This site on the minor tail protein offers a binder little charge to work with. It consists largely of strands and loops with small or hydrophobic side chains, dotted with two aspartates and a lysine. The chemical problem is to cover that surface while satisfying the hydrogen-bonding groups of its exposed backbone.

Target sequence: MAATNADKIEIAEFIASRGDKITAHEGDPGTNGANQIGSSSGNTTWGAGVIVGNDAVVTGSPIPFSIPAGKTVSHFGVWNGATFRRGYALDASITVGSTGPAPVDITPKIKYTG

Starting minibinder, 73 residues: MKIYKVKTLTGRIETVRITKEEDKGDYYDVDVEVIDKNGNVQIKQKGKRKKNLDKELKLLSQPNATFLEIIED

Folding the sequences together gives this model.
Amino acid sequence: MAATNADKIEIAEFIASRGDKITAHEGDPGTNGANQIGSSSGNTTWGAGVIVGNDAVVTGSPIPFSIPAGKTVSHFGVWNGATFRRGYALDASITVGSTGPAPVDITPKIKYTG
Amino acid sequence: MKIYKVKTLTGRIETVRITKEEDKGDYYDVDVEVIDKNGNVQIKQKGKRKKNLDKELKLLSQPNATFLEIIED
């Protein structure tokens, strides 16, 4: 399906509006929020959508986490309160060394390609 | 290999070491290590760095960070 850039932005912003709670994950959250690291979360503030290549991208404010030693953060989850919405892979995983825990910021991004 | 002090978007000051750069045209893809005061690696991550280098660099990583100081090794 092809869509105008304006339409893509509006859709991406709607998707982002479906939840603002962010969780850190060491694997694909699936459809139920699986593989969460610990129980901590943060609420992001979603910005305006912009076009990057063929995608509309909505970027949220960074959320700090304390990630235990030896863990690799590969995904983040998006929730509306207690309701899981969806997961996203990070652009690249973040690995915490054996002397952790260490602070890791997750900057969530919603992408819609059409 | 250069070492930098950076300020993260959440306000932390980190010492980072860029261990690899791959030229992607308008930017470098980079491998980044966050190191402690003893040089131990706390975090390994990927990032992007703009090519328009002067003494002031912007490191675009996950999370994004702003260079504060360049420390030559």
């Amino acid at each position: 399906m092809a869509a105008t850039n304006a339409d893509k932005i509006e859709i991406a912003e709607f998707i982002a509006s479906r939840g603002d709670k962010i969780t850190a994950h060491e694997g694909d959250p699936g459809t139920n929020g699986a593989n969460q690291i610990g129980s901590s979360s943060g609420n992001t503030t979603w910005g305006a959508g912009v076009i990057v290549g063929n995608d509309a991208v909505v970027t949220g404010s960074p959320i700090p986490f304390s990630i235990p030693a030896g863990k690799t953060v590969s995904h983040f989850g998006v929730w509306n309160g207690a309701t899981f919405r969806r997961g996203y892979a990070l652009d690249a995983s973040i690995t915490v060394g054996s002397t952790g825990p260490a602070p890791v910021d997750i900057t969530p991004k919603i992408k819609y390609t059409g | 290999m250069k070492i930098y002090k950076v300020k993260t978007l959440t306000g932390r000051i980190e010492t980072v070491r860029i261990t690899k750069e791959e030229d992607k045209g308008d930017y470098y893809d980079v491998d980044v290590e966050v190191i402690d005061k003893n040089g131990n690696v706390q975090i390994k991550q990927k990032g992007k760095r703009k090519k328009n280098l002067d003494k002031e660099l912007k490191l675009l990583s996950q999370p994004n960070a702003t260079f504060l100081e360049i420390i030559e090794d």

Every structure and binding effect described here is inferred by computation, and none has been measured.

At the start, binder residues 42 to 46 run alongside the target's 92 to 97 stretch. The binder's T10 and R12 engage target D105, while its Q62 and P63 touch target D91 and D105. Each variant is compared with the reference, the best design up to that point.

## Variant 1: V41H

The binder's V41 sits in a loop and only grazes target G97. With histidine there, predicted affinity is lower. The ring brushes G97 and T99 without settling on either, and these faint contacts do not explain the loss.

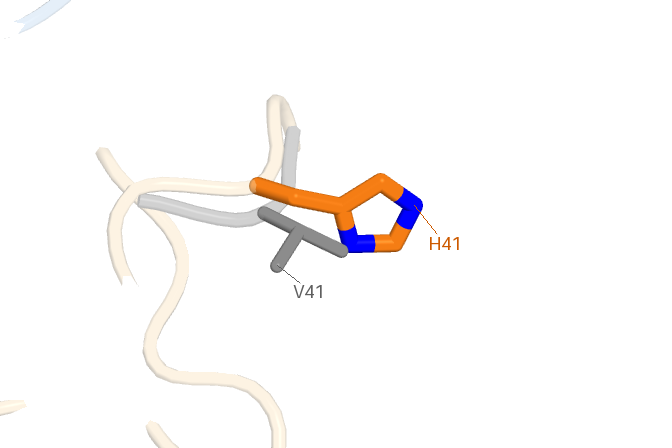
V41H, with no target residue near enough to draw; close-ups show old side chains in gray, new ones in orange and target residues in blue. Dashes in these pictures mark polar contacts in a single prediction; a bond that most other predictions lack is treated as absent in the text.

## Variant 2: R12E/Q42F

On the binder's second strand, R12 lies against target P103 and forms a salt bridge with D105. Q42, on the fourth, shares a backbone hydrogen bond with target G97. Predicted affinity is far lower, and the binder cannot be placed reliably. A glutamate facing D105 would turn attraction into repulsion, though Q42F may contribute too.

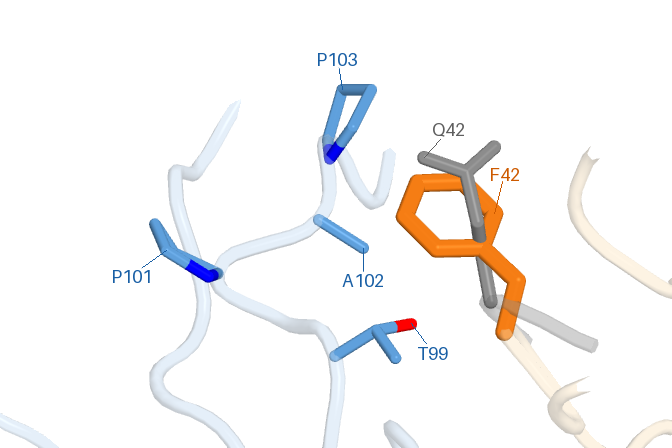
Q42F with target T99, P101, A102 and P103.

## Variant 3: P63D

The binder's loop proline P63 rests on target D105. Aspartate gives higher predicted affinity and joins the reference. D63 lies against target P62, while binder L60 gains contact with A92 and binder S61 forms hydrogen bonds to the backbone of D91 and A92. Removing the rigid proline probably lets the loop settle.

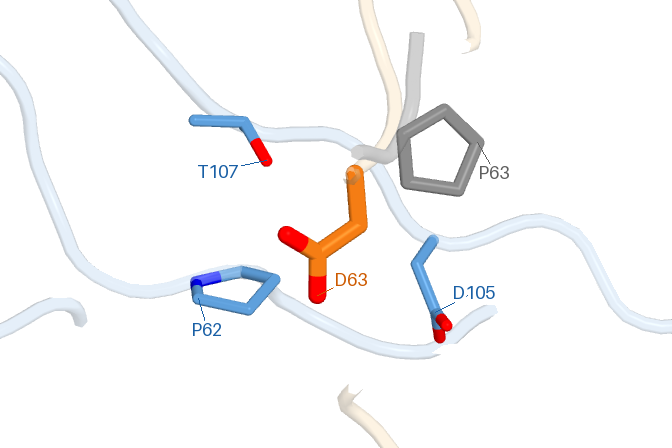
P63D with target P62, D105 and T107.

## Variant 4: Q42L

The binder's Q42 meets target G97 backbone to backbone. Predicted affinity is essentially unchanged with leucine, and the reference stands. The hydrogen bond survives, as expected for one that needs no side-chain atoms.

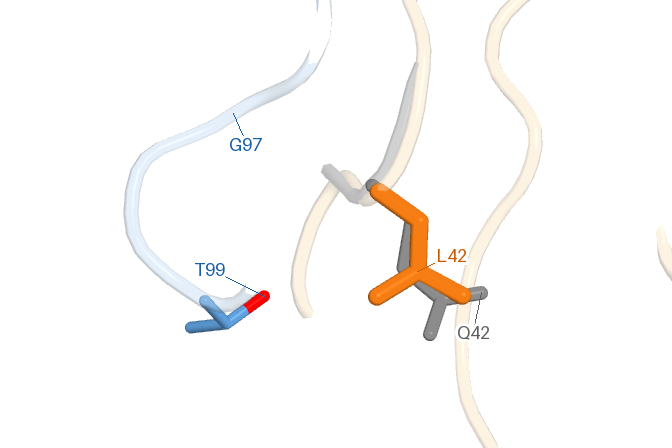
Q42L with target G97 and T99.

## Variant 5: V41F/D63A

Binder V41 skims target G97 and T99, and binder D63 touches target P62. Together the changes give higher predicted affinity, and both carry forward. F41 lies on G97, and A63 keeps the P62 contact while adding a backbone hydrogen bond to target T107, although binder Q45 loses target I94. Better coverage of G97 could help, as could removing a negative charge near D105.

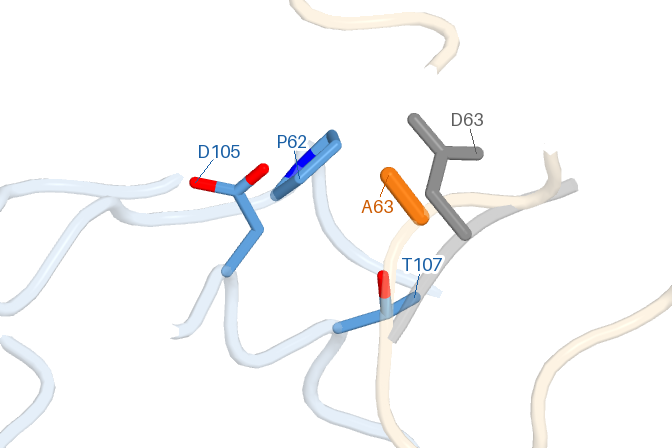
D63A with target P62, D105 and T107.

## Variant 6: V34T/L60P

V34, on the binder's third strand, has no lasting contact with the target, while loop residue L60 covers target D91 and A92. The pair has much lower predicted affinity. T34 stays uninvolved and P60 reaches only D91. Binder S61 loses its bond to D91, and binder Q62 loses I94 and T107. Proline may distort the loop, but V34T could also disturb the fold.

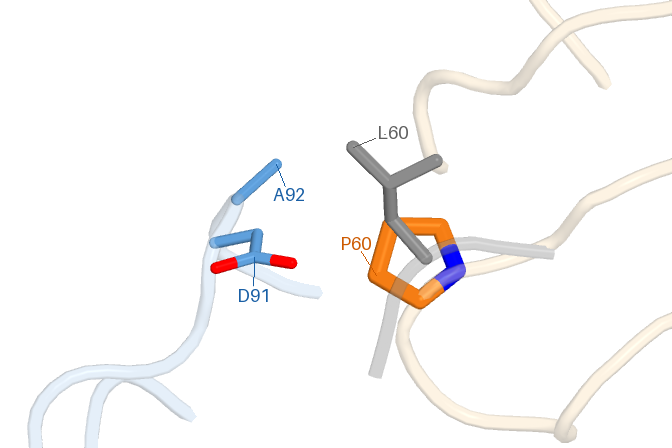
L60P with target D91 and A92.

## Variant 7: R12N/F41L

The binder's R12 pairs with target D105, and its F41 rests on G97. Predicted affinity is far lower, with no dependable binding arrangement. Both replacements of R12 have now ended this way, which points to the salt bridge, though each came with another change.

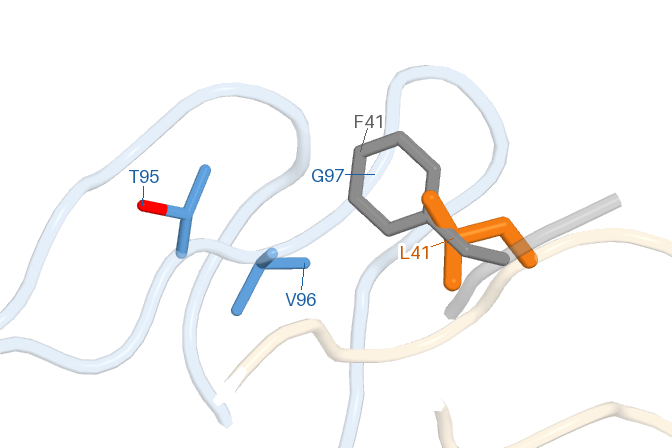
F41L with target T95, V96 and G97.

## Variant 8: F41V/L60P

Here the binder gives up F41, which covers target G97, and L60, which covers D91 and A92. The result is a much lower predicted affinity. V41 only brushes G97 and T99, while P60 touches D91, A92 and I94. Since proline still reaches the surface, any cost from it may lie in the loop's shape.

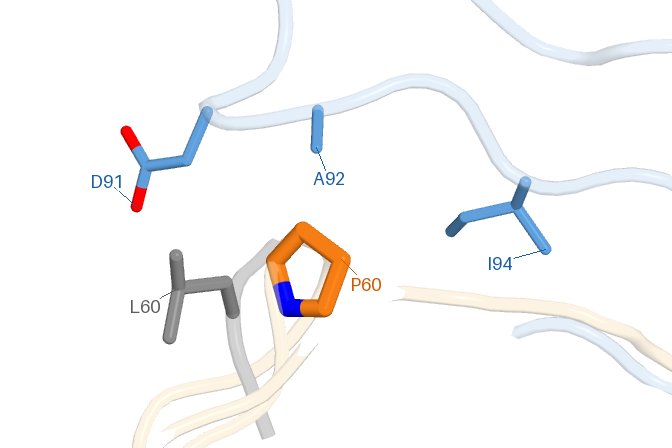
L60P with target D91, A92 and I94.

## Variant 9: F41V

This time only the binder's F41, on target G97, changes. Predicted affinity stays about level, and the reference keeps F41. Valine makes just glancing contact with G97 and T99, so the ring appears dispensable. That points to D63A for the gain in variant 5 and to L60P for the loss in variant 8.

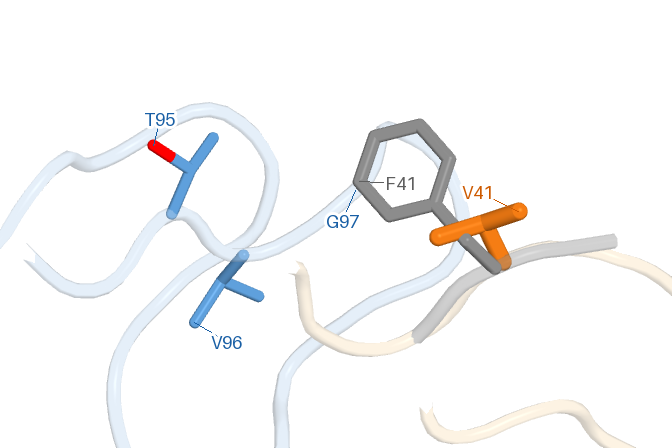
F41V with target T95, V96 and G97.

## Variant 10: T10L/K44T

Binder T10, in a loop, touches target P62 and hydrogen bonds to D105. Binder K44 pairs its backbone with target T95. Predicted affinity comes out lower. L10 touches P62, P64 and D105 but lacks the hydroxyl for the hydrogen bond, and T44 keeps the backbone pairing. Either change could be responsible.

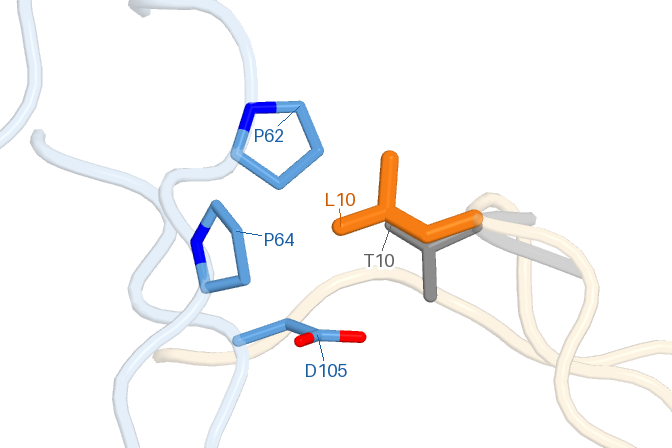
T10L with target P62, P64 and D105.

## Variant 11: K44T

The binder's K44, paired with target T95, now changes alone. Predicted affinity is far lower. The backbone bond persists, so the contacts offer no explanation, and lysine may matter through its charge or the binder's own fold. The milder loss in variant 10 suggests that T10L was not the problem there.

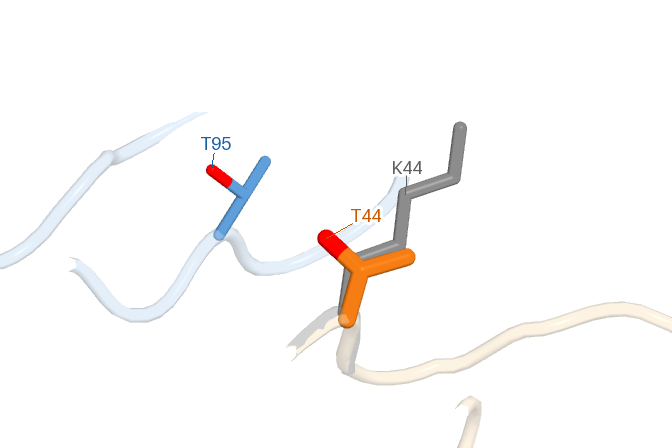
K44T with target T95.

## Variant 12: L9P

In this reference, the binder's loop residue L9 has no consistent target contact. Proline leaves predicted affinity lower, even though it touches target P62. Its constrained backbone might strain the loop that carries T10.

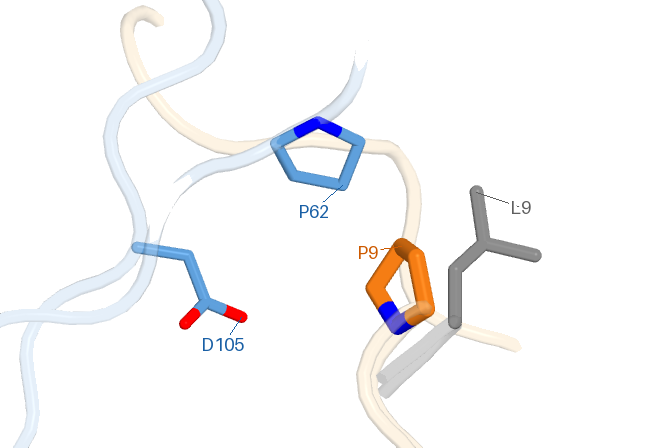
L9P with target P62 and D105.

## Variant 13: L60P

The binder's L60, on target D91 and A92, is replaced by itself. Again predicted affinity is much lower. P60 keeps only D91. Binder Q45 regains I94, but K46 loses A92, Q62 loses its bond to the D105 backbone, and A63 leaves target P62. All three L60P variants fare badly with differing contacts, consistent with a loop shape that proline cannot support.

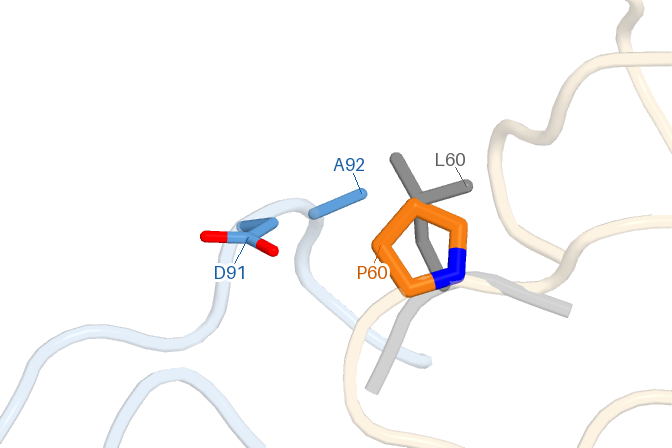
L60P with target D91 and A92.

## Variant 14: A63H

Binder A63 sits against target P62, its backbone bonded to T107. With histidine, predicted affinity is far lower. H63 merely brushes D105 and T107. Although binder I43 gains V104, S61 loses its bonds to D91 and T107, and Q62 leaves I94. The ring is probably too bulky for a spot where aspartate and alanine fit.

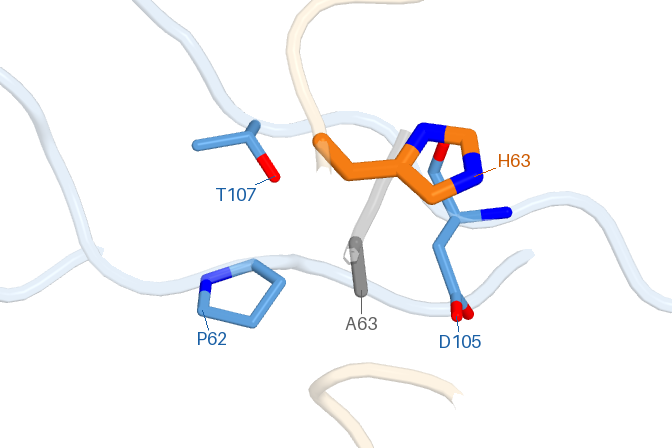
A63H with target P62, D105 and T107.

## Variant 15: Q45E/L60A

The binder's Q45 lightly touches target S93 and I94, while L60 covers D91 and A92. This combination has much lower predicted affinity. E45 rests on I94 and A60 retains only A92. Binder S61 loses L90 and its D91 bond, and Q62 loses I94. Alanine may be too small to brace the loop, but the added negative charge could also hurt.

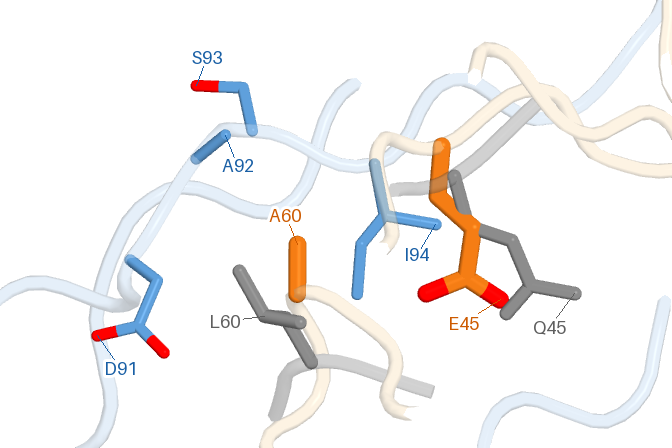
Q45E/L60A with target D91, A92, S93 and I94.

## Variant 16: S61K

Binder S61 touches target L90, hydrogen bonds to the backbone of D91 and A92, and pairs its own backbone with T107. Lysine makes predicted affinity far lower. The binder shifts and K61 finds no stable contact. Binder I43 gains V104, but L60 loses A92 and Q62 loses I94 and its D105 bond. A long, charged side chain apparently cannot replace a small hydroxyl tucked against the backbone.

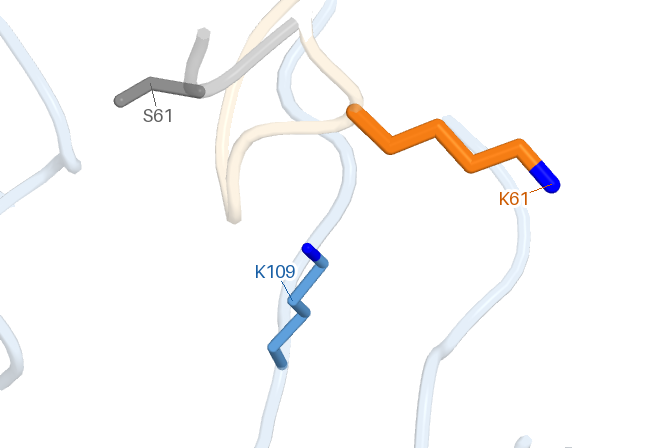
S61K with target K109, with the old binder overlaid on the new pose.

## Variant 17: Q42L/Q62G

Binder Q42 pairs with target G97. Binder Q62 touches target I94, V104 and D105, and hydrogen bonds to the D105 backbone and, through its own backbone, to T107. Predicted affinity is higher, and both changes enter the reference.

L42 keeps the G97 bond and G62 keeps only the T107 bond. Binder A63 loses its own T107 bond, but I43 gains V104, Q45 gains I94, and the L60 backbone bonds to target K109. Glycine may make room for a closer fit. Q42L was neutral in an earlier reference, which hints at Q62G as the cause, though it is never tested alone.

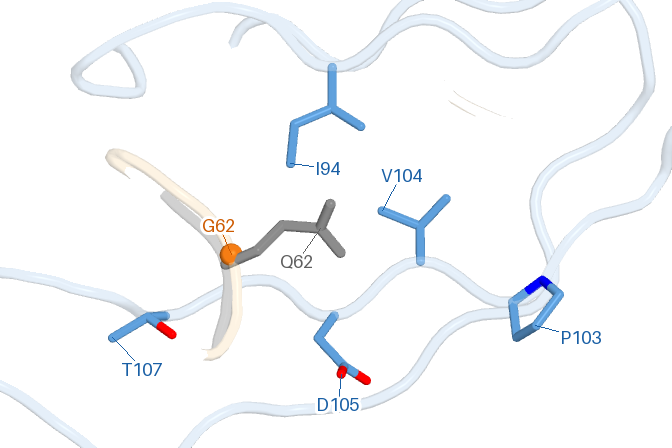
Q62G with target I94, P103, V104, D105 and T107.

## Variant 18: L59D

L59, on the binder's fifth strand, makes no sustained target contact. Predicted affinity is much lower with aspartate. D59 is also uninvolved, yet binder L60 loses its K109 bond, and S61 loses L90 and its D91 bond. Leucine probably supports the loop from within the binder.

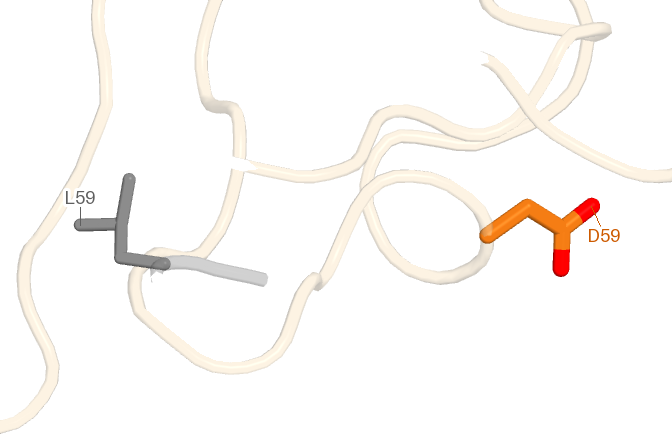
L59D, with the old binder overlaid on the new pose and no target residue near enough to draw.

## What this target wants

The best design is variant 17, which differs from the start by V41F/Q42L/Q62G/P63A. Its predicted affinity is far higher than the starting design's, and its interface is modelled with confidence.

Final sequence: MKIYKVKTLTGRIETVRITKEEDKGDYYDVDVEVIDKNGNFLIKQKGKRKKNLDKELKLLSGANATFLEIIED

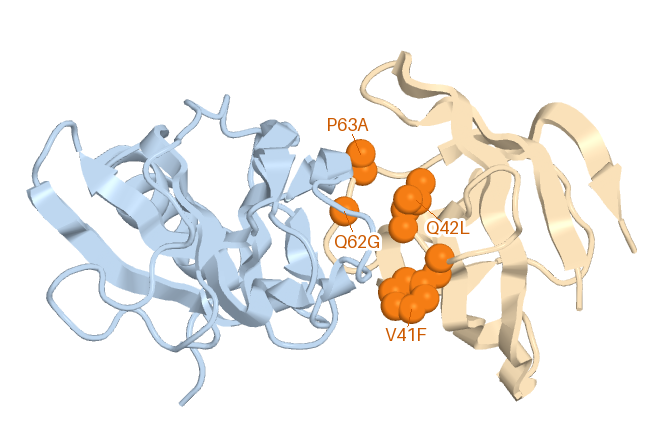
The final complex, with the target in pale blue, the binder in pale orange and side chains that differ from the start as orange spheres.

The predictions favor a binder strand whose positions 42 and 44 pair with the backbone of target G97 and T95, with I43 covering target A102 and V104. Position 42 accepts glutamine or leucine, and nearby 41 accepts valine or phenylalanine, with histidine doing worse. At 44, lysine is strongly preferred to threonine. Opposite target D105, the predictions favor keeping the positive charge of R12, while the need for T10's hydroxyl is less certain.

The binder's 59 to 63 segment is where the predicted gains appear to arise. It does best with leucines at 59 and 60, serine at 61 to bond with the backbone of target D91 and A92, and glycine and alanine at 62 and 63, close to target T107. The predictions argue against proline at binder positions 9, 60 and 63, bulky side chains at 61 and 63, and a negative charge at 59.